# Residue Replacements at a Helical Interface: A Nucleoid-Associated Protein and a Minibinder

## The target and its site

The target was a nucleoid-associated protein from Bacteroidota, a member of a class of bacterial proteins that associate with DNA. The sequence shown may be one domain of it.

Target sequence: MFGDLMGKLKEAQKQMEQIKGRLNNIYVNAESTDKDIKVTINGNRVVRDIVIDKALLINGNTEELQNKLVHTINKAIEQANKLNESEMQGAAKSMLPGFPGL

The site combined two helical stretches with loops at both ends of the chain. One helix supplied L5, M6, L9, A12 and M16, interspersed with the polar or charged D4, K8, K10, Q13, E17 and K20. The other supplied N84, M88, Q89, A91, A92 and M95. M1 and F2 lay in the leading loop, and L96, F99, G101 and L102 in the tail. The surface was therefore largely greasy, with charges around it.

The binder was a 94-residue minibinder whose four helices all contributed contacts.

Starting binder sequence: SRLKRKILLFLDALIRIARRVIPNPTPVQQRALDAFLREVERLENDDGDDDAHMAIYERAADRFVQVMSLRGQPAITQEVIDEVERIARRVEAL

A model of the two together, with the target as the first chain:
Amino acid sequence: MFGDLMGKLKEAQKQMEQIKGRLNNIYVNAESTDKDIKVTINGNRVVRDIVIDKALLINGNTEELQNKLVHTINKAIEQANKLNESEMQGAAKSMLPGFPGL
Amino acid sequence: SRLKRKILLFLDALIRIARRVIPNPTPVQQRALDAFLREVERLENDDGDDDAHMAIYERAADRFVQVMSLRGQPAITQEVIDEVERIARRVEAL
């Protein structure tokens, strides 16, 4: 009498794995304010590349570089989170009657 | 009724699984969990027939799937599916 739930769980598991697979191959970029640092990250929050302007290495100091990197990486993570949310929210809306889409 | 009692035992086990797998729910997960818990409460207070109780169960089951599928770390592993199946068989045998 409860068997339909196991089928629903298996289907949901498959859909989540498919979404995760797609997110591995979708990338976004974040840049520092001065555009002297660029971070490339995928939808599963894996950083794939960091590009630093040579002028920053030559003319900057260690503290400035570290602060810009932390800020730019956190910005990239925020963009990856939004990408992840967009993929997940589409699926959740179709599965939840009356779900407000938060 | 005997069906209502079995459904409540099964749903109680599902609550325990959800809380174990999602110990720190996000606000979205918490709202979905609350919707699931509201269906369980609705069943506890329902004086209808077996068809009414099964309808409430079906809504609660859908809420459980959504709780386990929502954003964050999806928690639907094969181990969870096997546990749910084992519990369902045990409750049905009562």

Every structure and every effect on binding described here was computed by a prediction model; none was measured at the bench. Each mutant carried one replacement and was compared with the incumbent, the best design so far.

## R31N: arginine to asparagine on helix 2

R to N at position 31 was predicted to leave binding about unchanged, so the starting design remained the incumbent. The binder's R31 had packed against L102 in the target's tail, whereas N31 made no steady contact. The shorter side chain probably could not reach as far. Since the loss cost nothing noticeable, that single contact seems to have mattered little in the model.

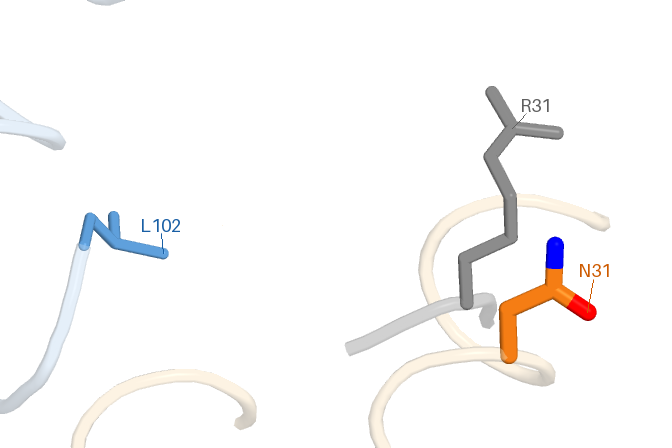
R31N on the binder, with target residue L102; the old side chain is gray, the new one orange and the target's residues blue. Only one of the repeated predictions is pictured each time, with dashes for its possible hydrogen bonds; the text counts only contacts that most of the models share.

## S69V: serine to valine on helix 3

S to V at position 69 was predicted to strengthen binding, and this mutant became the incumbent. The small, polar S69 had made only glancing contact with the target's A12, M16 and M95. V69 packed firmly against M16, A91, A92 and M95, and neighboring binder residues L70 and I76 gained contacts with Q89 and A12. A likely reason is that a larger, nonpolar side chain suited these alanines and methionines better than a hydroxyl did.

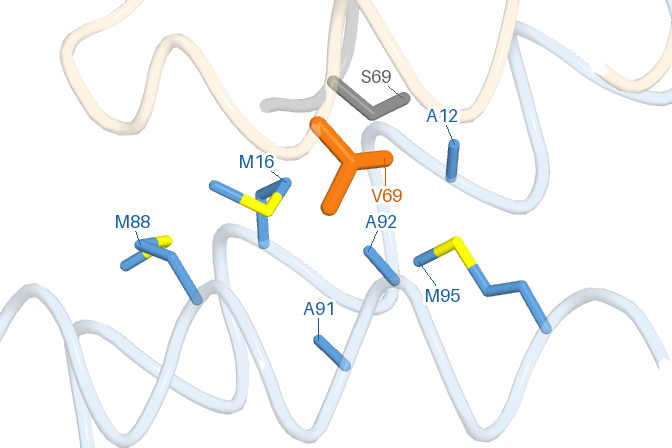
S69V on the binder, surrounded by target residues A12, M16, M88, A91, A92 and M95.

## L3Y: leucine to tyrosine on helix 1

L to Y at position 3 was computed to be neither favorable nor unfavorable, and the incumbent stayed. Both side chains packed against the target's M1. Tyrosine brought an aromatic ring but no additional partner, which may be why the exchange came out even.

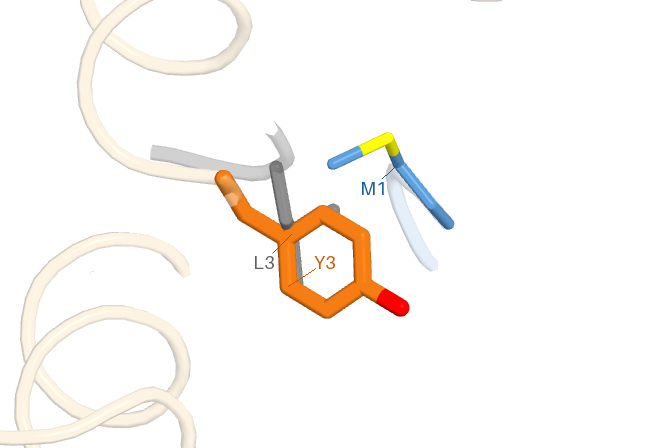
L3Y on the binder, with target residue M1.

## T77V: threonine to valine on helix 4

T to V at position 77 was superior by the score and was carried forward with V69. T77 had only brushed the target's Q13; V77 packed on both Q13 and M16. Elsewhere, the binder's I76 lost its contacts with L9 and A12 and its backbone hydrogen bond to Q13, while R31 gained a hydrogen bond to the backbone of G101. The net gain plausibly reflects a nonpolar group replacing a hydroxyl beside M16, although the other shifts may have contributed.

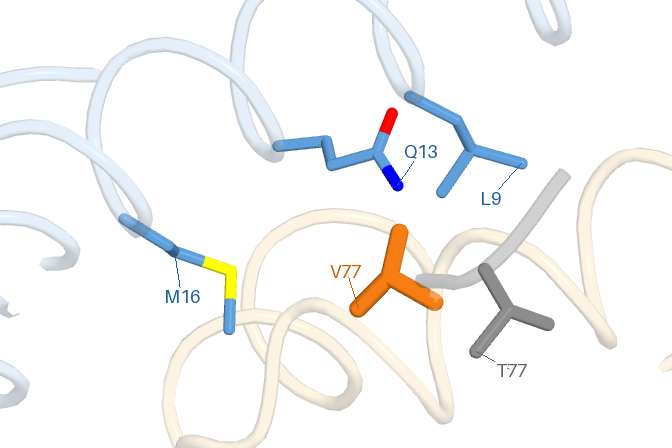
T77V on the binder, with target residues L9, Q13 and M16.

## E58H: glutamate to histidine on helix 3

E to H at position 58 made no clear difference to predicted binding, and the incumbent was kept. E58 had lain at the fringe, scarcely reaching the target's K8. H58 formed a hydrogen bond to D4, yet this new polar contact brought no predicted benefit. The contacts alone do not explain why.

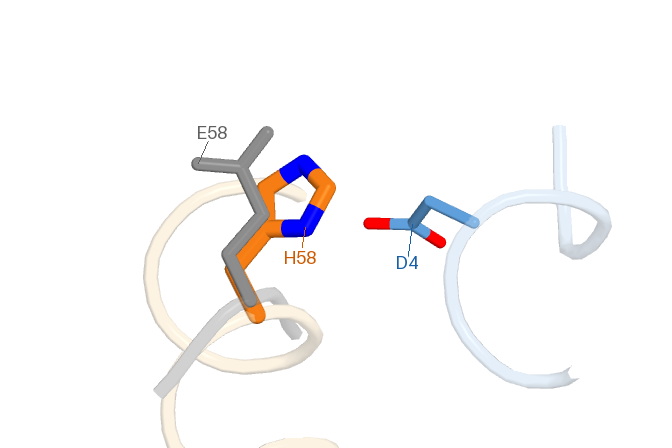
E58H on the binder, with target residue D4.

## I87E: isoleucine to glutamate on helix 4

I to E at position 87 was predicted neither to boost nor to diminish binding, so the incumbent stood. Neither side chain had a steady partner on the target. Even a change from greasy to negatively charged would be expected to matter little at a position that does not touch the target.

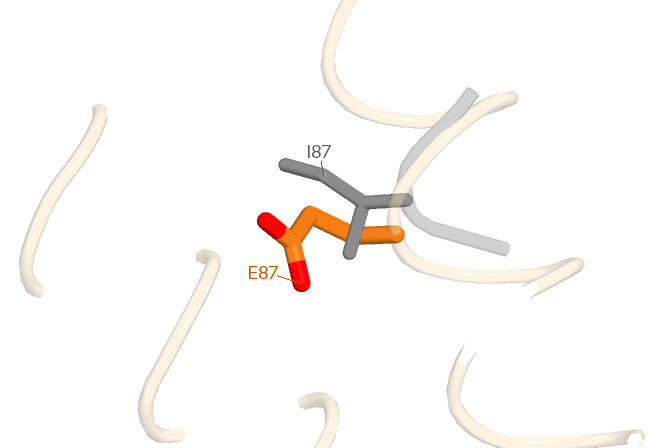
I87E on the binder, at a position with no target residue close enough to be drawn.

## I81M: isoleucine to methionine on helix 4

I to M at position 81 ranked level with the incumbent, which was retained. I81 had packed on the target's L9 and K10; M81 kept both and added M6. At the same time, contacts between the binder's helices 2 and 3 and the target's tail were lost, including the hydrogen bond from R31 to the backbone of G101. The local gain may have been offset by those losses.

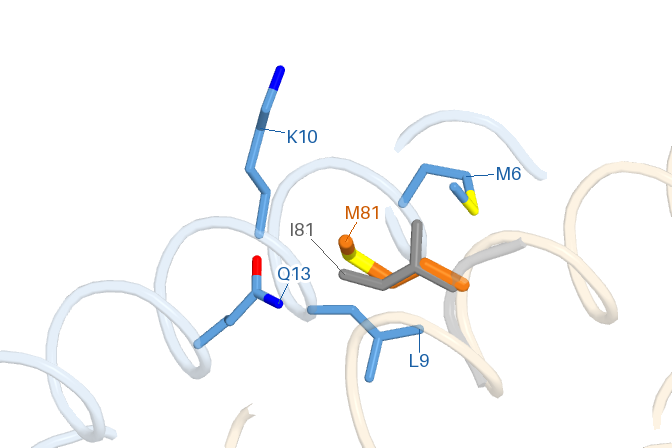
I81M on the binder, with target residues M6, L9, K10 and Q13.

## Q66I: glutamine to isoleucine on helix 3

Q to I at position 66 was predicted to boost binding, and the mutant became the incumbent, joining V69 and V77. Q66 had packed on the target's L96 and F99 and formed a hydrogen bond to the backbone of A92. I66 gave up that bond but packed on all three residues. The binder's A35 and R63 also gained contacts with F99. In this greasy pocket, nonpolar packing seems to have outweighed the lost hydrogen bond.

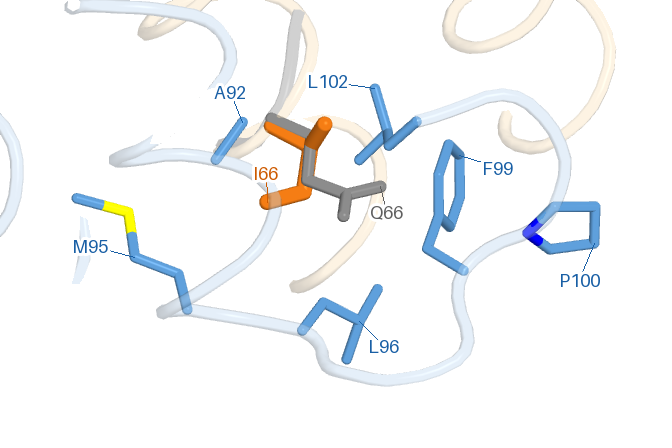
Q66I on the binder, with target residues A92, M95, L96, F99, P100 and L102.

## E92L: glutamate to leucine on helix 4

E to L at position 92 left predicted binding about where it was, and the incumbent was kept. E92 had packed on the target's M1 and F2 while forming hydrogen bonds to their backbone. L92 preserved the packing but not the bonds. A nonpolar side chain beside methionine and phenylalanine may have compensated for the missing polar contacts.

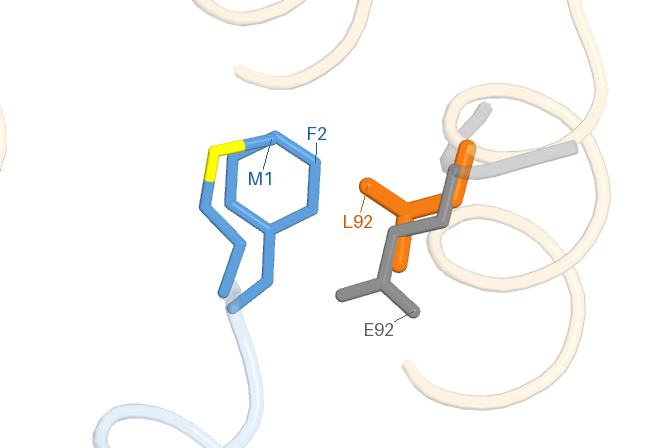
E92L on the binder, with target residues M1 and F2.

## E85R: glutamate to arginine on helix 4

E to R at position 85 was computed to be roughly neutral, so nothing was carried forward. E85 had packed on the target's M6 and formed a salt bridge with K10. The positively charged R85 could not pair with K10 and only grazed M6. The salt bridge therefore appears to have contributed little in the model.

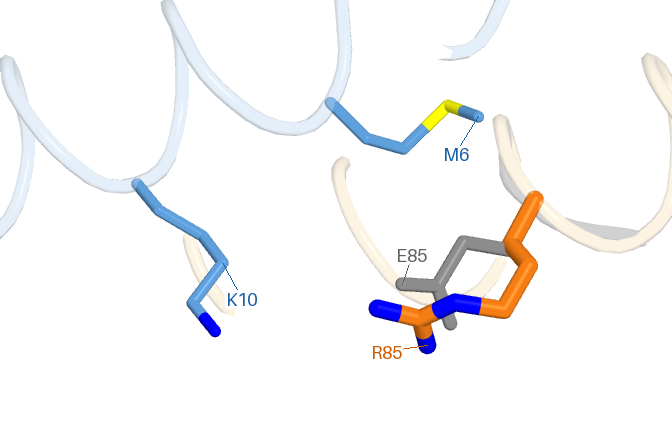
E85R on the binder, with target residues M6 and K10.

## V77S: valine to serine on helix 4

V to S at position 77 was predicted to weaken binding, and the incumbent, with V77, was retained. V77 had packed on the target's Q13 and M16, whereas S77 barely met Q13. I76 regained its backbone hydrogen bond to Q13, but P74 lost its own. As with the earlier threonine, a hydroxyl-bearing side chain ranked below valine here, consistent with a preference for nonpolar bulk near M16.

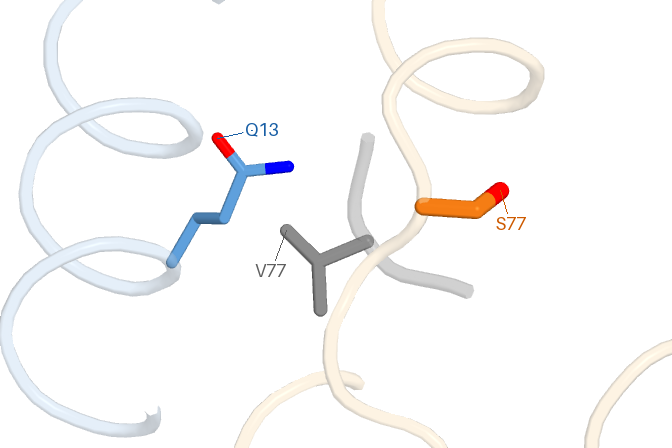
V77S on the binder, with the old binder laid onto the new pose and target residue Q13 shown.

## L14V: leucine to valine on helix 1

L to V at position 14 brought no clear change in predicted binding, and the incumbent stayed. L14 had packed on the target's L5; the shorter V14 made no steady contact. The binder's A61 picked up L5 and V77 picked up L9, which may have made up for the loss.

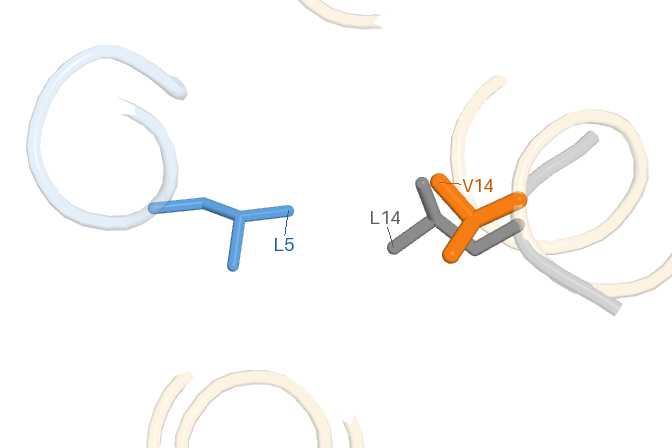
L14V on the binder, with target residue L5.

## F64I: phenylalanine to isoleucine on helix 3

F to I at position 64 was on a par with the incumbent, which was not replaced. F64 had packed on the target's L5 and L9, while I64 held only L5. Both side chains are nonpolar, so the smaller one may have preserved enough of the greasy contact.

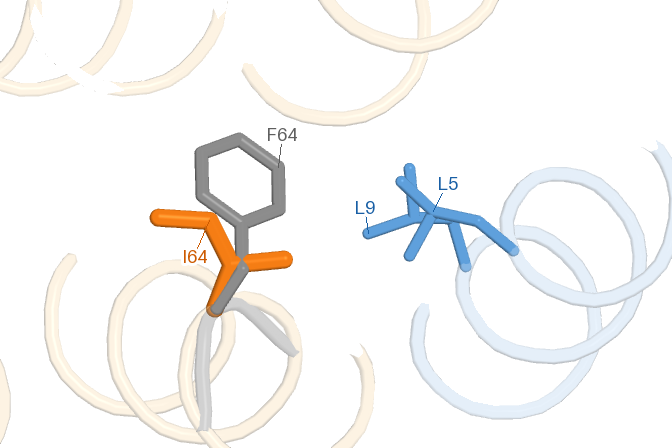
F64I on the binder, with target residues L5 and L9.

## V84M: valine to methionine on helix 4

V to M at position 84 was predicted to bind about as well as the incumbent, which remained in place. V84 had packed on the target's M6; the longer M84 reached L5, M6 and L9. However, the binder's L14 and F64 lost their contacts with L5, and V65 lost K8. The new side chain may largely have taken over contacts that others already made.

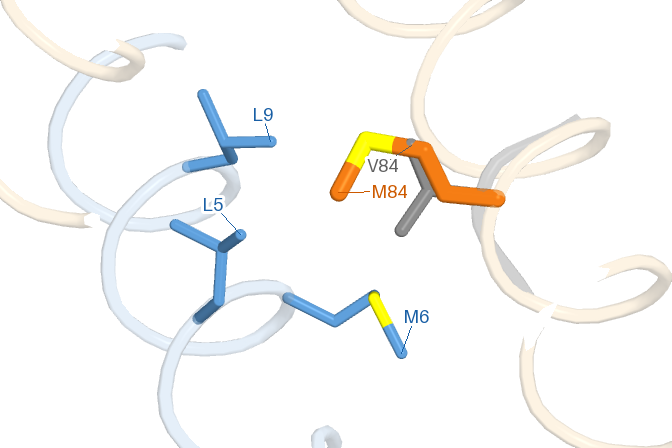
V84M on the binder, with target residues L5, M6 and L9.

## L70R: leucine to arginine on helix 3

L to R at position 70 was predicted to diminish binding by a large margin, and the incumbent was kept. L70 had packed on the target's Q89, A92 and L102. R70 formed a salt bridge with E85 and a hydrogen bond to Q89, but lost A92 and L102. Contacts from the binder's helix 2 to Q89, F99 and G101 disappeared too. Placing a charge where a greasy side chain had met nonpolar residues probably cost more than the new polar contacts returned.

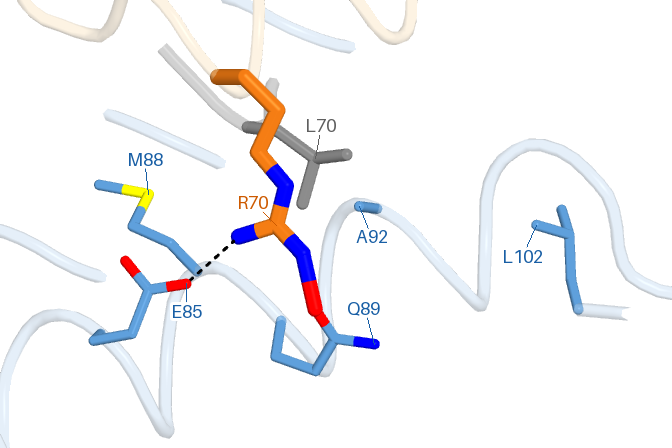
L70R on the binder, with target residues E85, M88, Q89, A92 and L102.

## D62R: aspartate to arginine on helix 3

D to R at position 62 was scored as about equal to the incumbent, which stayed unchanged. D62 had formed a salt bridge with the target's K8 and packed on L96. R62 packed on both but put like charges near each other. The contacts do not show why this reversal cost so little.

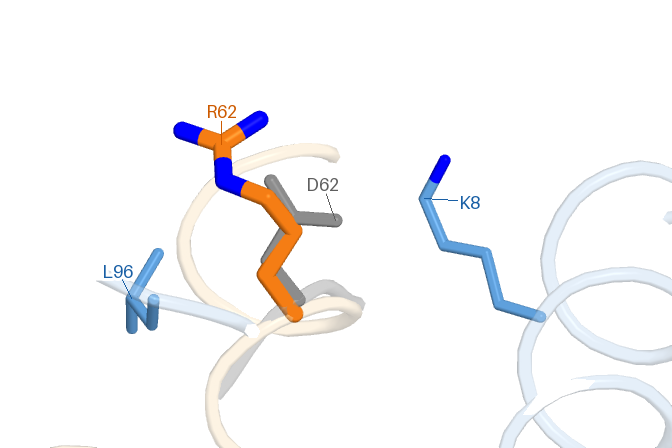
D62R on the binder, with target residues K8 and L96.

## The best design

The overall best was the incumbent carrying V69, V77 and I66. It was predicted to bind far better than the starting design, with a confidently modelled interface.

Best binder sequence: SRLKRKILLFLDALIRIARRVIPNPTPVQQRALDAFLREVERLENDDGDDDAHMAIYERAADRFVIVMVLRGQPAIVQEVIDEVERIARRVEAL

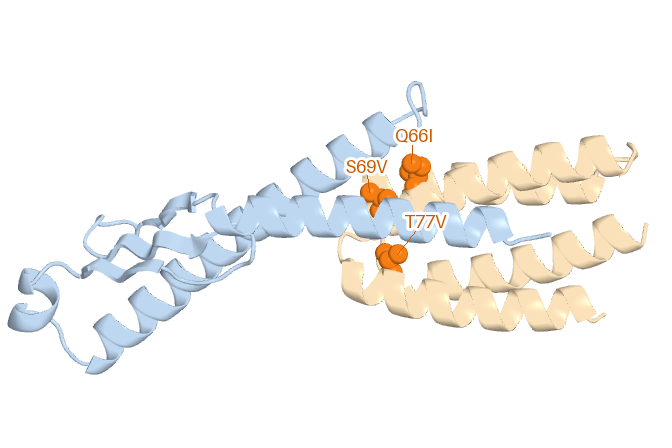
The whole complex, with the target pale blue, the binder pale orange and the side chains that differ from the start shown as orange spheres.

## What this target wants from a binder

The predictions favor a continuous nonpolar surface from helices 3 and 4 of the binder. Position 69 wants valine rather than serine, against the target's M16, A91, A92 and M95. Position 77 wants valine, with both threonine and serine ranking lower, against Q13 and M16. Position 66 favors isoleucine over glutamine, against A92, L96 and F99. Position 70 should stay nonpolar: leucine met A92 and L102, and arginine was strongly disfavored despite its new polar contacts.

Other positions were more forgiving. Nonpolar alternatives were tolerated at 14, 64, 81 and 84, and extra reach there brought no predicted gain. Charge pairs with K8 and K10, from positions 62 and 85, looked dispensable one at a time; losing both together was not tested. Positions 3, 31, 58, 87 and 92 also accepted the single replacements tried.

The main thing to avoid is a polar or charged side chain facing the greasy center of the site, even when it can find a polar partner nearby.